Student: The target is a bacterial IS200/IS605 family transposase, or possibly one domain of it. Its sequence is MVLDKNTHSVFSINIHIVFCIKYRRKVLNDTISERLKDIFKKIAPKYDIILTDWEHDTDHIHMLIRMSPKTELSKFINAYKSASSRLIKKDFPSIKSMLWKESFWSRSYLAISVGGAPIEVVKKYIENQGKQR

The starting binder is an antibody Fv: VH: EVQLVESGGGLVQPGGSLRLSCAASGYTFSDGIIHWVRQAPGKGLEWIGGIIPVMGASIFSPKFKGRFTISADTSKNTAYLQMNSLRAEDTAVYYCARSYYLNPFDYWGQGTLVTVSS VL: DIQMTQSPSSLSASVGDRVTITCRASSSSSNIYVHWYQQKPGKAPKLLIYSNNNLQSGVPSRFSGSRSGTDFTLTISSLQPEDFATYYCQQSSSTSFRRTFGQGTKVEIK

The predicted pose of the binder on its target:
Amino acid sequence: MVLDKNTHSVFSINIHIVFCIKYRRKVLNDTISERLKDIFKKIAPKYDIILTDWEHDTDHIHMLIRMSPKTELSKFINAYKSASSRLIKKDFPSIKSMLWKESFWSRSYLAISVGGAPIEVVKKYIENQGKQR
Amino acid sequence: EVQLVESGGGLVQPGGSLRLSCAASGYTFSDGIIHWVRQAPGKGLEWIGGIIPVMGASIFSPKFKGRFTISADTSKNTAYLQMNSLRAEDTAVYYCARSYYLNPFDYWGQGTLVTVSS
Amino acid sequence: DIQMTQSPSSLSASVGDRVTITCRASSSSSNIYVHWYQQKPGKAPKLLIYSNNNLQSGVPSRFSGSRSGTDFTLTISSLQPEDFATYYCQQSSSTSFRRTFGQGTKVEIK
């Protein structure tokens, strides 16, 4: 188990995140996925987030991250979705016609804690529908 | 009382396609991950991939990405493995199994045989 | 990806013998967990040990698991006739989505 440290504790917080393309439009390829990953890696350090795994299919992305107790995960997700949606449309304008009303990300996403004890992993998912939870 | 039952195996020619089904019962289907594992005759276990049914989100071993797809129908408590461009080396018994993330595969189906002959 | 190298590929032992099977991970990460499965001919695998050293319910106490560095071990303290089977390790990790199986160890009773 890899343990991260800060001034007050030793911890390991691992989160599995899934983002889906709006209405599951099949817009992702290896090139777009790599650009999305690059954007993720540029933004994540500001939030004390380390990307540990990344896998895509044509309409969704799996991310595995390590974070600290002080990480504002919701704030990171909002910042990443906003920036990545804008930048991908700029970098790959042809995808706009493949999207529903040029909307890139679905509002809903999955975020599940995947801790160091596999038996007691608590499965949760979070729907972001423009309302705060 | 958790049960997983695979179906849809059979004989197929090289280059063909086949869809396998994994019918689940005895638990809340949307809570677990369904995995597909294959075993060629006389060989070991090989993980193909898995799906999070509530999100319709699948992930694959790199070996199978592109040729195989995994899907789920939560209204039928069933996961599917769609196999395309089949080769003789894909001849195997195909199992489905359940887990929660890092947890082991605690329930397995009985397996279904796929034979790719030429 | 984390590769699991399982050894031996097969062994023969007598009833009552102590049997040890090892899986070696290609990475030294402490985030790796190993599960052990038993498979009898014509049957699906059955979970024995999870998360390195936890005994699954209903599994005899002669089975145990341990970890030392990158080596993960399944031990059968006193082999019984019903333990004739093939054994597989499987890794899972908090830093990778993928699962990897060892190649298997066939245990034959003399």

Which site does it cover?

Tutor: Mainly a strand surface, with hydrophobic Val18, Leu64, Leu110 and Ile112 beside His16, His60 and His62. Nearby are Arg24 and an acidic stretch from Asp53 to Asp59. Target residues have no prefix, while H: and L: mark the heavy and light chains, each numbered sequentially. All the structures and outcomes here are computed, and none is measured. Each step is compared with the parent, the best design so far.

Student: What does H:Ser58Tyr do?

Tutor: Predicted binding is unchanged. This CDR-H2 residue hydrogen-bonds through its backbone to His60 and His62. Tyrosine keeps those bonds and lies against Asp57 and His60, while H:Asn103 loses a bond to Pro118. The parent stays.

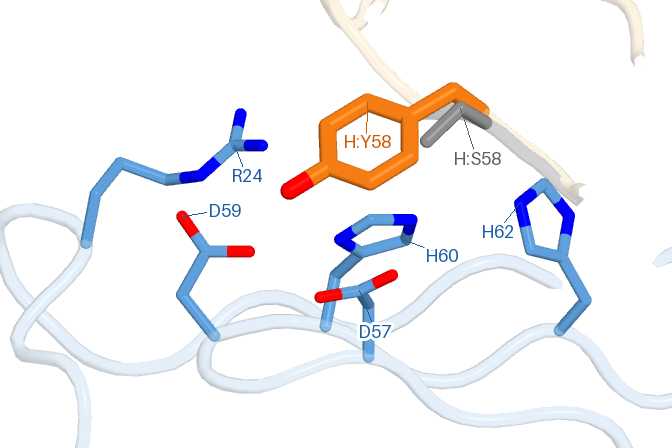
H:Ser58Tyr near Asp57, His60 and His62, with the old side chain gray, the new one orange and target residues blue. Here and below, any dashes link polar atoms that lie close in one sampled model; a bond that most other predictions lack is treated as absent in the text.

Student: And H:Ser58Tyr + H:Tyr101Leu?

Tutor: That scores below the parent. In CDR-H3, H:Tyr101 rests on Ile112 and Val114, whereas leucine reaches only Val114. Since H:Ser58Tyr alone is neutral, the leucine is the likely cause, perhaps because a broad ring covers this hydrophobic patch better.

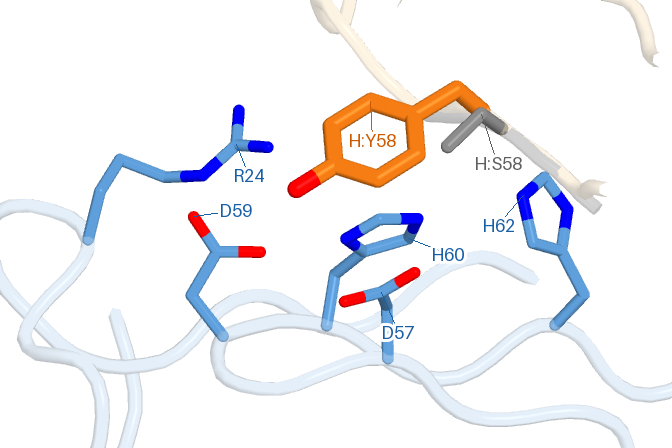
H:Ser58Tyr with target Arg24, Asp57, Asp59, His60 and His62.

Student: What about H:Gly56Gln + L:Tyr50Ser?

Tutor: The predicted effect is neutral, so neither is kept. Position H:56 holds Arg24 through its backbone, as glutamine also can. Serine gives up the framework tyrosine's contact with Ile119, which appears dispensable.

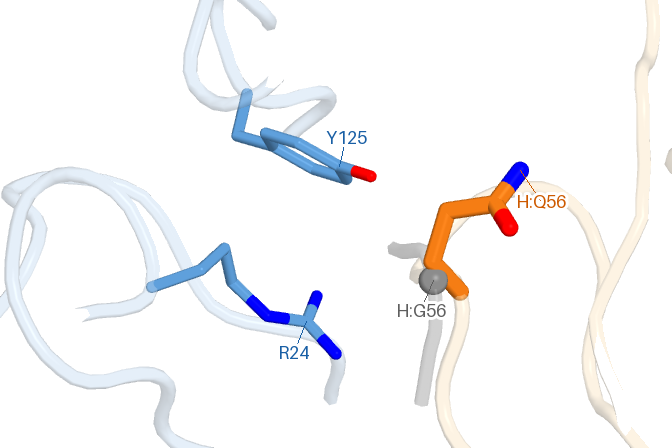
H:Gly56Gln with target Arg24 and Tyr125.

Student: How does H:Gly56Glu + H:Ser58Arg fare?

Tutor: Predicted binding is improved, and this becomes the parent. Both positions keep their backbone bonds. The arginine also lies against His60 and forms salt bridges with Asp57 and Asp59. Pairing with that acidic loop plausibly outweighs the nearby positive charge of Arg24 and some lost CDR-H3 contacts, though this step cannot separate the two mutations.

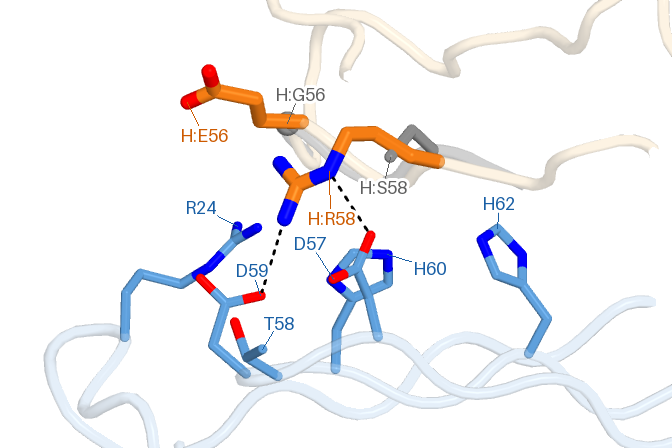
H:Ser58Arg + H:Gly56Glu with target Arg24, Asp57, Asp59, His60 and His62.

Student: Does H:Leu102Ile + L:Ser94Leu change anything?

Tutor: It scores level with the parent, which stays. In CDR-L3, leucine keeps the serine's contact with Asn14 and adds Val114. Isoleucine, however, only grazes Val114 and Gly115, where H:Leu102 sits snugly. A gain and a loss may be cancelling.

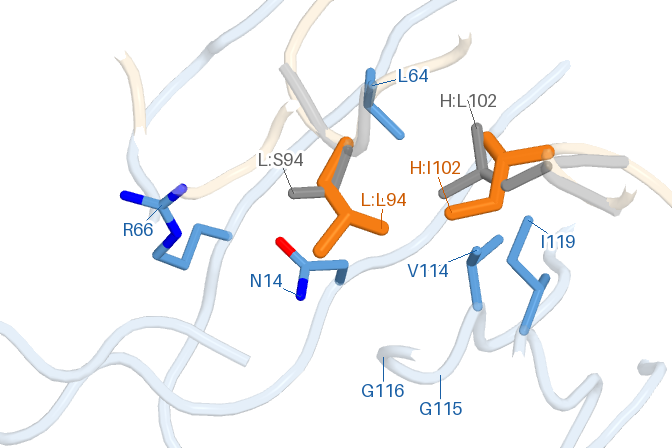
L:Ser94Leu + H:Leu102Ile with target Asn14, Val114 and Gly115.

Student: What happens with H:Ser30Asp?

Tutor: Predicted binding is essentially unchanged, and the mutation is dropped. This CDR-H1 serine just brushes Lys124. Aspartate rests against Arg133 instead, but forms no salt bridge with it.

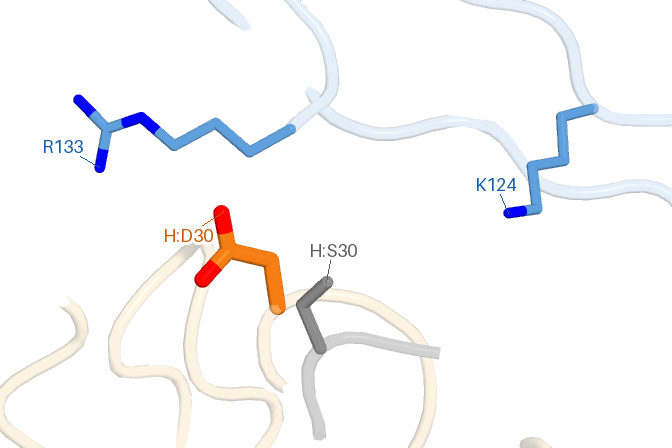
H:Ser30Asp with target Lys124 and Arg133.

Student: And H:Ile33Met, in the same loop?

Tutor: That is a better predicted binder and becomes the parent. Neither side chain touches the target consistently. Elsewhere, H:Leu102 gains Leu64, while H:Tyr101 loses Val114 and some light-chain contacts disappear. The effect may be indirect, since the contacts offer no clear explanation.

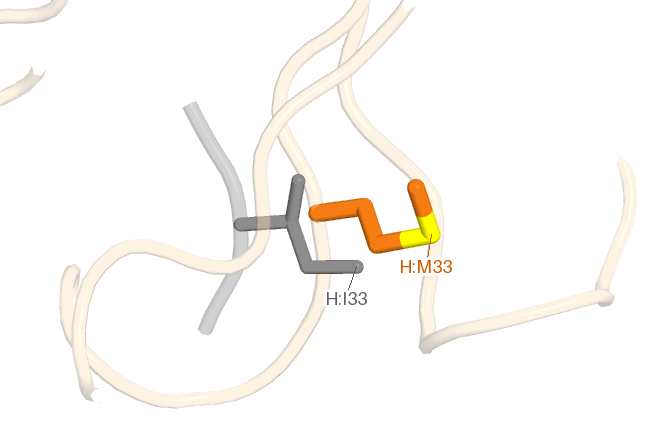
H:Ile33Met, with no target residue close enough to be drawn.

Student: What of H:Glu56Arg + H:Arg58Ser + L:Phe97Pro?

Tutor: It scores far below the parent. L:Phe97, in CDR-L3, nestles among His16, Asp53, Glu55, His62, Met63 and Leu64, with a backbone bond to Asp53. Proline retains only Leu64. Serine also gives up the salt bridges to Asp57 and Asp59, while H:Arg56 keeps the backbone bond to Arg24. Either loss could matter, and new salt bridges elsewhere do not compensate.

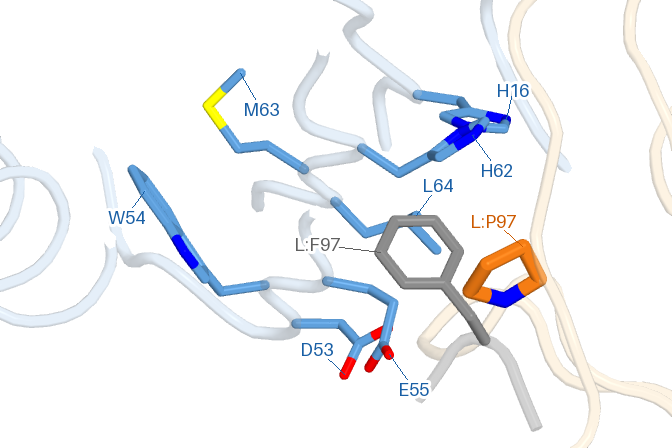
L:Phe97Pro with target His16, Asp53, His62, Met63 and Leu64.

Student: How about H:Ile52Thr?

Tutor: Predicted binding is reduced. This CDR-H2 isoleucine leans on Leu110, whereas the smaller, more polar threonine loses that contact and only skims His16 and His62. H:Ala57 gains contact with His62, but the hydrophobic pairing seems to be worth more.

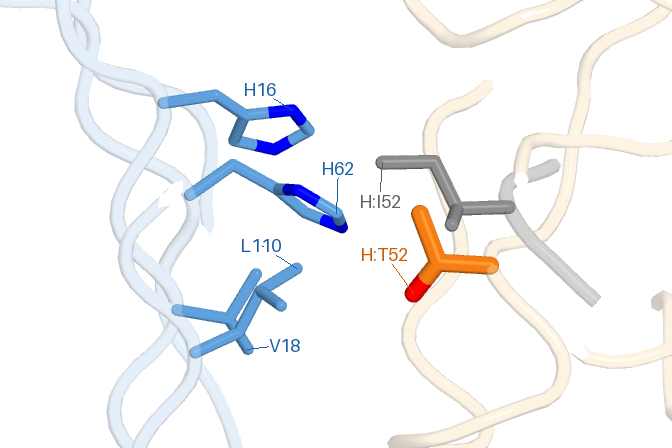
H:Ile52Thr with target His16, Val18, His62 and Leu110.

Student: What comes of H:Tyr101Phe + L:Ser51Asn + L:Ser94Leu?

Tutor: The predicted effect is positive, and all three join the parent. Phenylalanine keeps Ile112 and adds Leu110, a nonpolar setting that may suit a ring without a hydroxyl. L:Leu94 keeps Asn14, adds Gly115 and makes a backbone bond to Thr52. Position L:51, in CDR-L2, has no lasting contact before or after. No single mutation can take the credit.

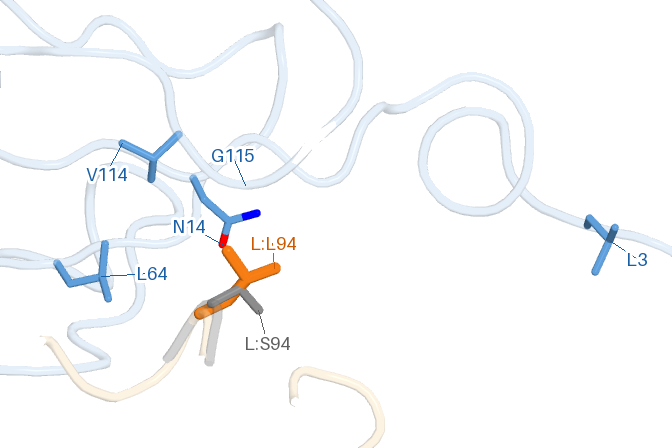
L:Ser94Leu with target Asn14, Leu64, Val114 and Gly115.

Student: And H:Glu56Ala + H:Ala57Leu + L:Ser93Ala?

Tutor: This is a much poorer predicted binder. H:Ala56 still bonds to Arg24, H:Leu57 meets Val18 and His60 as alanine does, and L:Ala93 loses only a faint contact with Leu64. However, H:Ile52 leaves Leu110, H:Met55 leaves Val18, and L:Leu94 loses its bond to Thr52. The bulkier leucine may be displacing CDR-H2, though it is never tested alone.

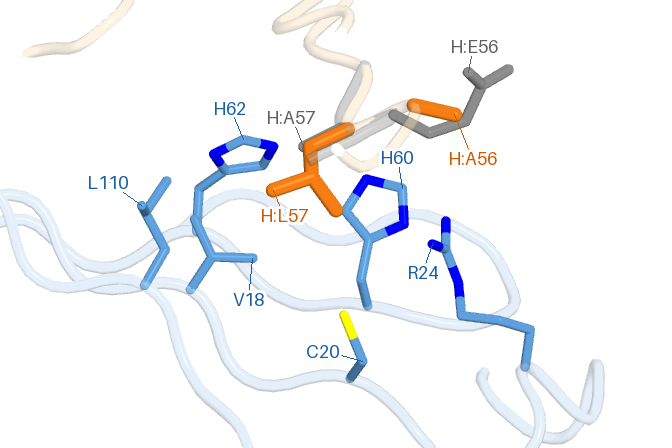
H:Ala57Leu + H:Glu56Ala with target Val18, Arg24, His60 and Leu110.

Student: What does H:Phe101Tyr + L:Phe97Pro give?

Tutor: Predicted binding is sharply reduced. Proline again keeps only Leu64 and lacks the bond to Asp53. Tyrosine holds Ile112 but trades Leu110 for Val121 and Lys124. Earlier parents carry that tyrosine, and this large drop occurs with H:Arg58 intact, so proline is the stronger suspect.

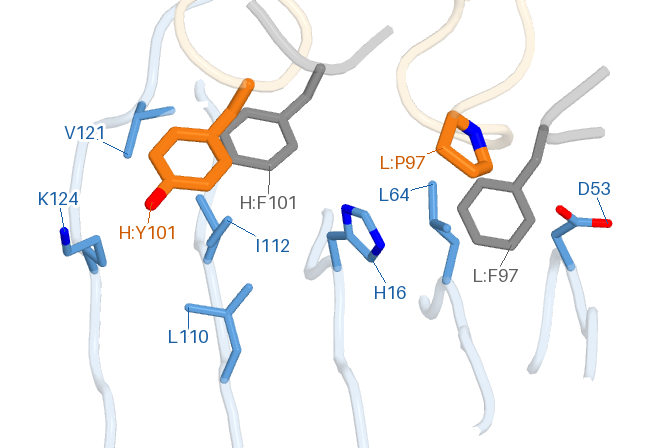
L:Phe97Pro + H:Phe101Tyr with target His16, Asp53, Leu64, Leu110 and Ile112.

Student: What about H:Glu56Gly by itself?

Tutor: It scores about even with the parent, so glutamate stays. Glycine makes the same backbone bond to Arg24. The side chain seems to add little, which suggests that H:Ser58Arg supplies the earlier gain from that pair.

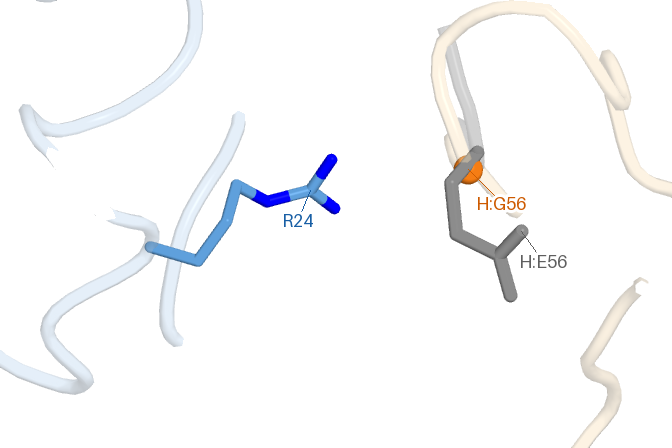
H:Glu56Gly with target Arg24.

Student: And H:Arg58Ser + H:Phe101Tyr + H:Leu102Pro?

Tutor: The predicted effect is negative. Serine replaces the salt bridge to Asp57 with a hydrogen bond and no longer lies against His60. Tyrosine moves from Leu110 and Ile112 to Leu64 and Val114, while proline keeps Val114 but loses Leu64. Weaker charge pairing and rearranged hydrophobic contacts could both contribute.

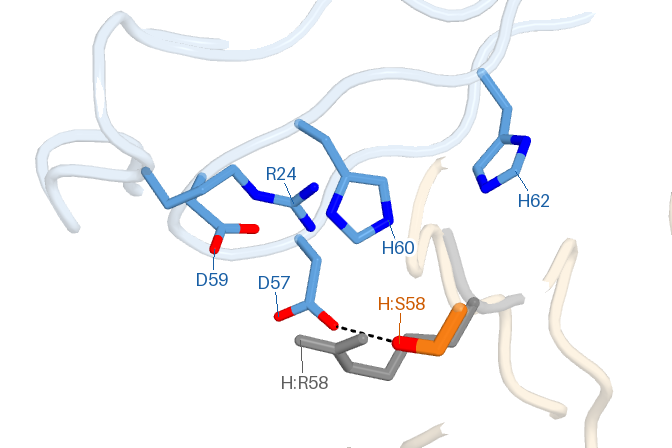
H:Arg58Ser with target Arg24, Asp57, Asp59, His60 and His62.

Student: How does H:Tyr100Met + H:Phe101Asn do?

Tutor: It scores well below the parent, a large drop. Methionine loses the tyrosine's slight contacts with Ile112 and Val121. Asparagine leaves Leu110 and only brushes Ile112, Ser113 and Val114. A small polar amide is probably a poor cover for this hydrophobic patch, although both rings are removed together.

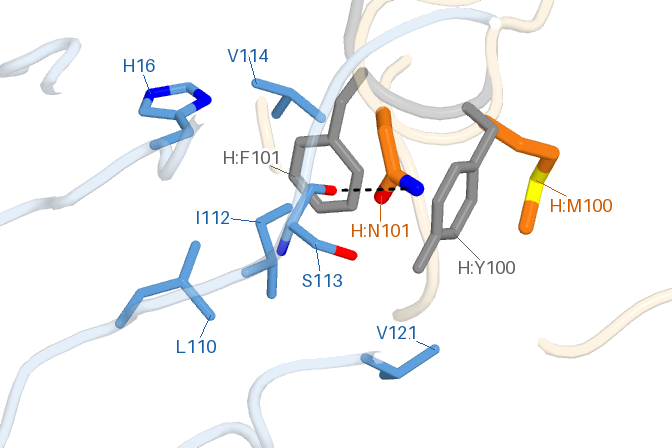
H:Phe101Asn + H:Tyr100Met with target Leu110, Ile112, Val114 and Val121.

Student: What about H:Phe101Ile + L:Thr95Leu + L:Phe97Lys?

Tutor: That is a far poorer predicted binder. Isoleucine touches His16, Ile112 and Val114 but loses Leu110, and L:Leu95 meets Thr52 as threonine does. Lysine keeps His16, His62 and Leu64 and forms a salt bridge with Asp53, but loses Glu55, Met63 and the backbone bond. The new charge pair apparently cannot offset the combined losses.

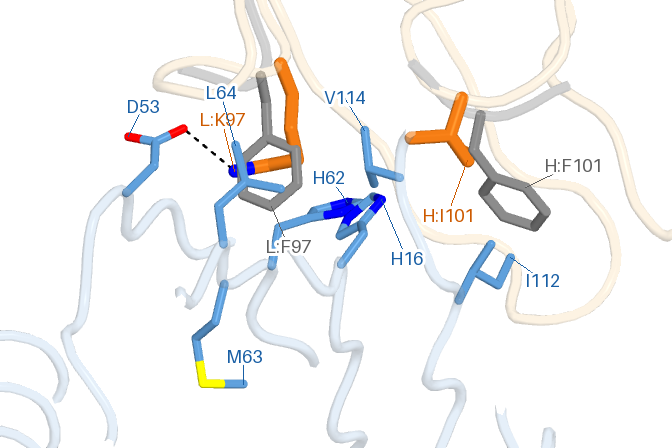
L:Phe97Lys + H:Phe101Ile with target His16, Asp53, His62, Leu64 and Ile112.

Student: Which design is best overall?

Tutor: The one carrying H:Ile33Met + H:Gly56Glu + H:Ser58Arg + H:Tyr101Phe + L:Ser51Asn + L:Ser94Leu. It scores far above the start, and its interface is predicted with confidence. Its sequence is VH: EVQLVESGGGLVQPGGSLRLSCAASGYTFSDGMIHWVRQAPGKGLEWIGGIIPVMEARIFSPKFKGRFTISADTSKNTAYLQMNSLRAEDTAVYYCARSYFLNPFDYWGQGTLVTVSS VL: DIQMTQSPSSLSASVGDRVTITCRASSSSSNIYVHWYQQKPGKAPKLLIYNNNNLQSGVPSRFSGSRSGTDFTLTISSLQPEDFATYYCQQSSLTSFRRTFGQGTKVEIK

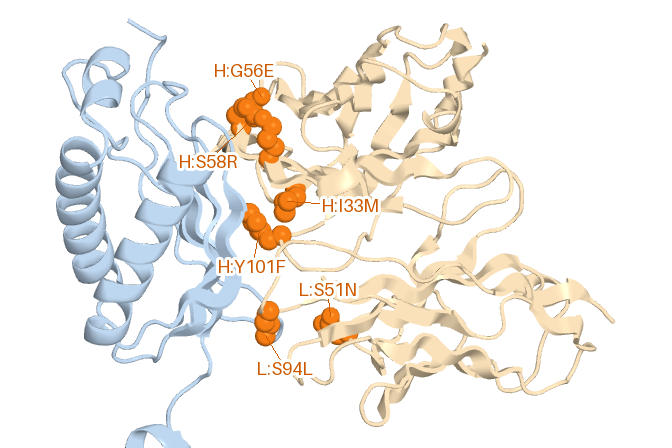
The whole final complex, with the target pale blue, the binder pale orange and side chains that differ from the start as orange spheres.

Student: So what does this target want from a binder?

Tutor: The predictions favor hydrophobic cover for the strands: isoleucine at H:52 against Leu110, and aromatic rings at H:101, over Leu110 and Ile112, and at L:97, among His16, His62, Met63 and Leu64. The best design also places H:Met55 on Val18, Tyr109 and Leu110, and leucines at H:102 and L:94 on the neighboring surface. Methionine is favored at H:33, for unclear reasons.

Along the acidic stretch, they favor arginine at H:58 near Asp57, while L:Arg98 pairs with Glu55. Backbone bonds anchor CDR-H2 to Arg24, His60 and His62, and H:56 accepts glycine, glutamine or glutamate.

They argue against threonine at H:52, non-aromatic residues at H:101, proline or lysine at L:97, and possibly extra bulk at H:57. Apart from the threonine, those warnings rest on combined mutations and are less certain.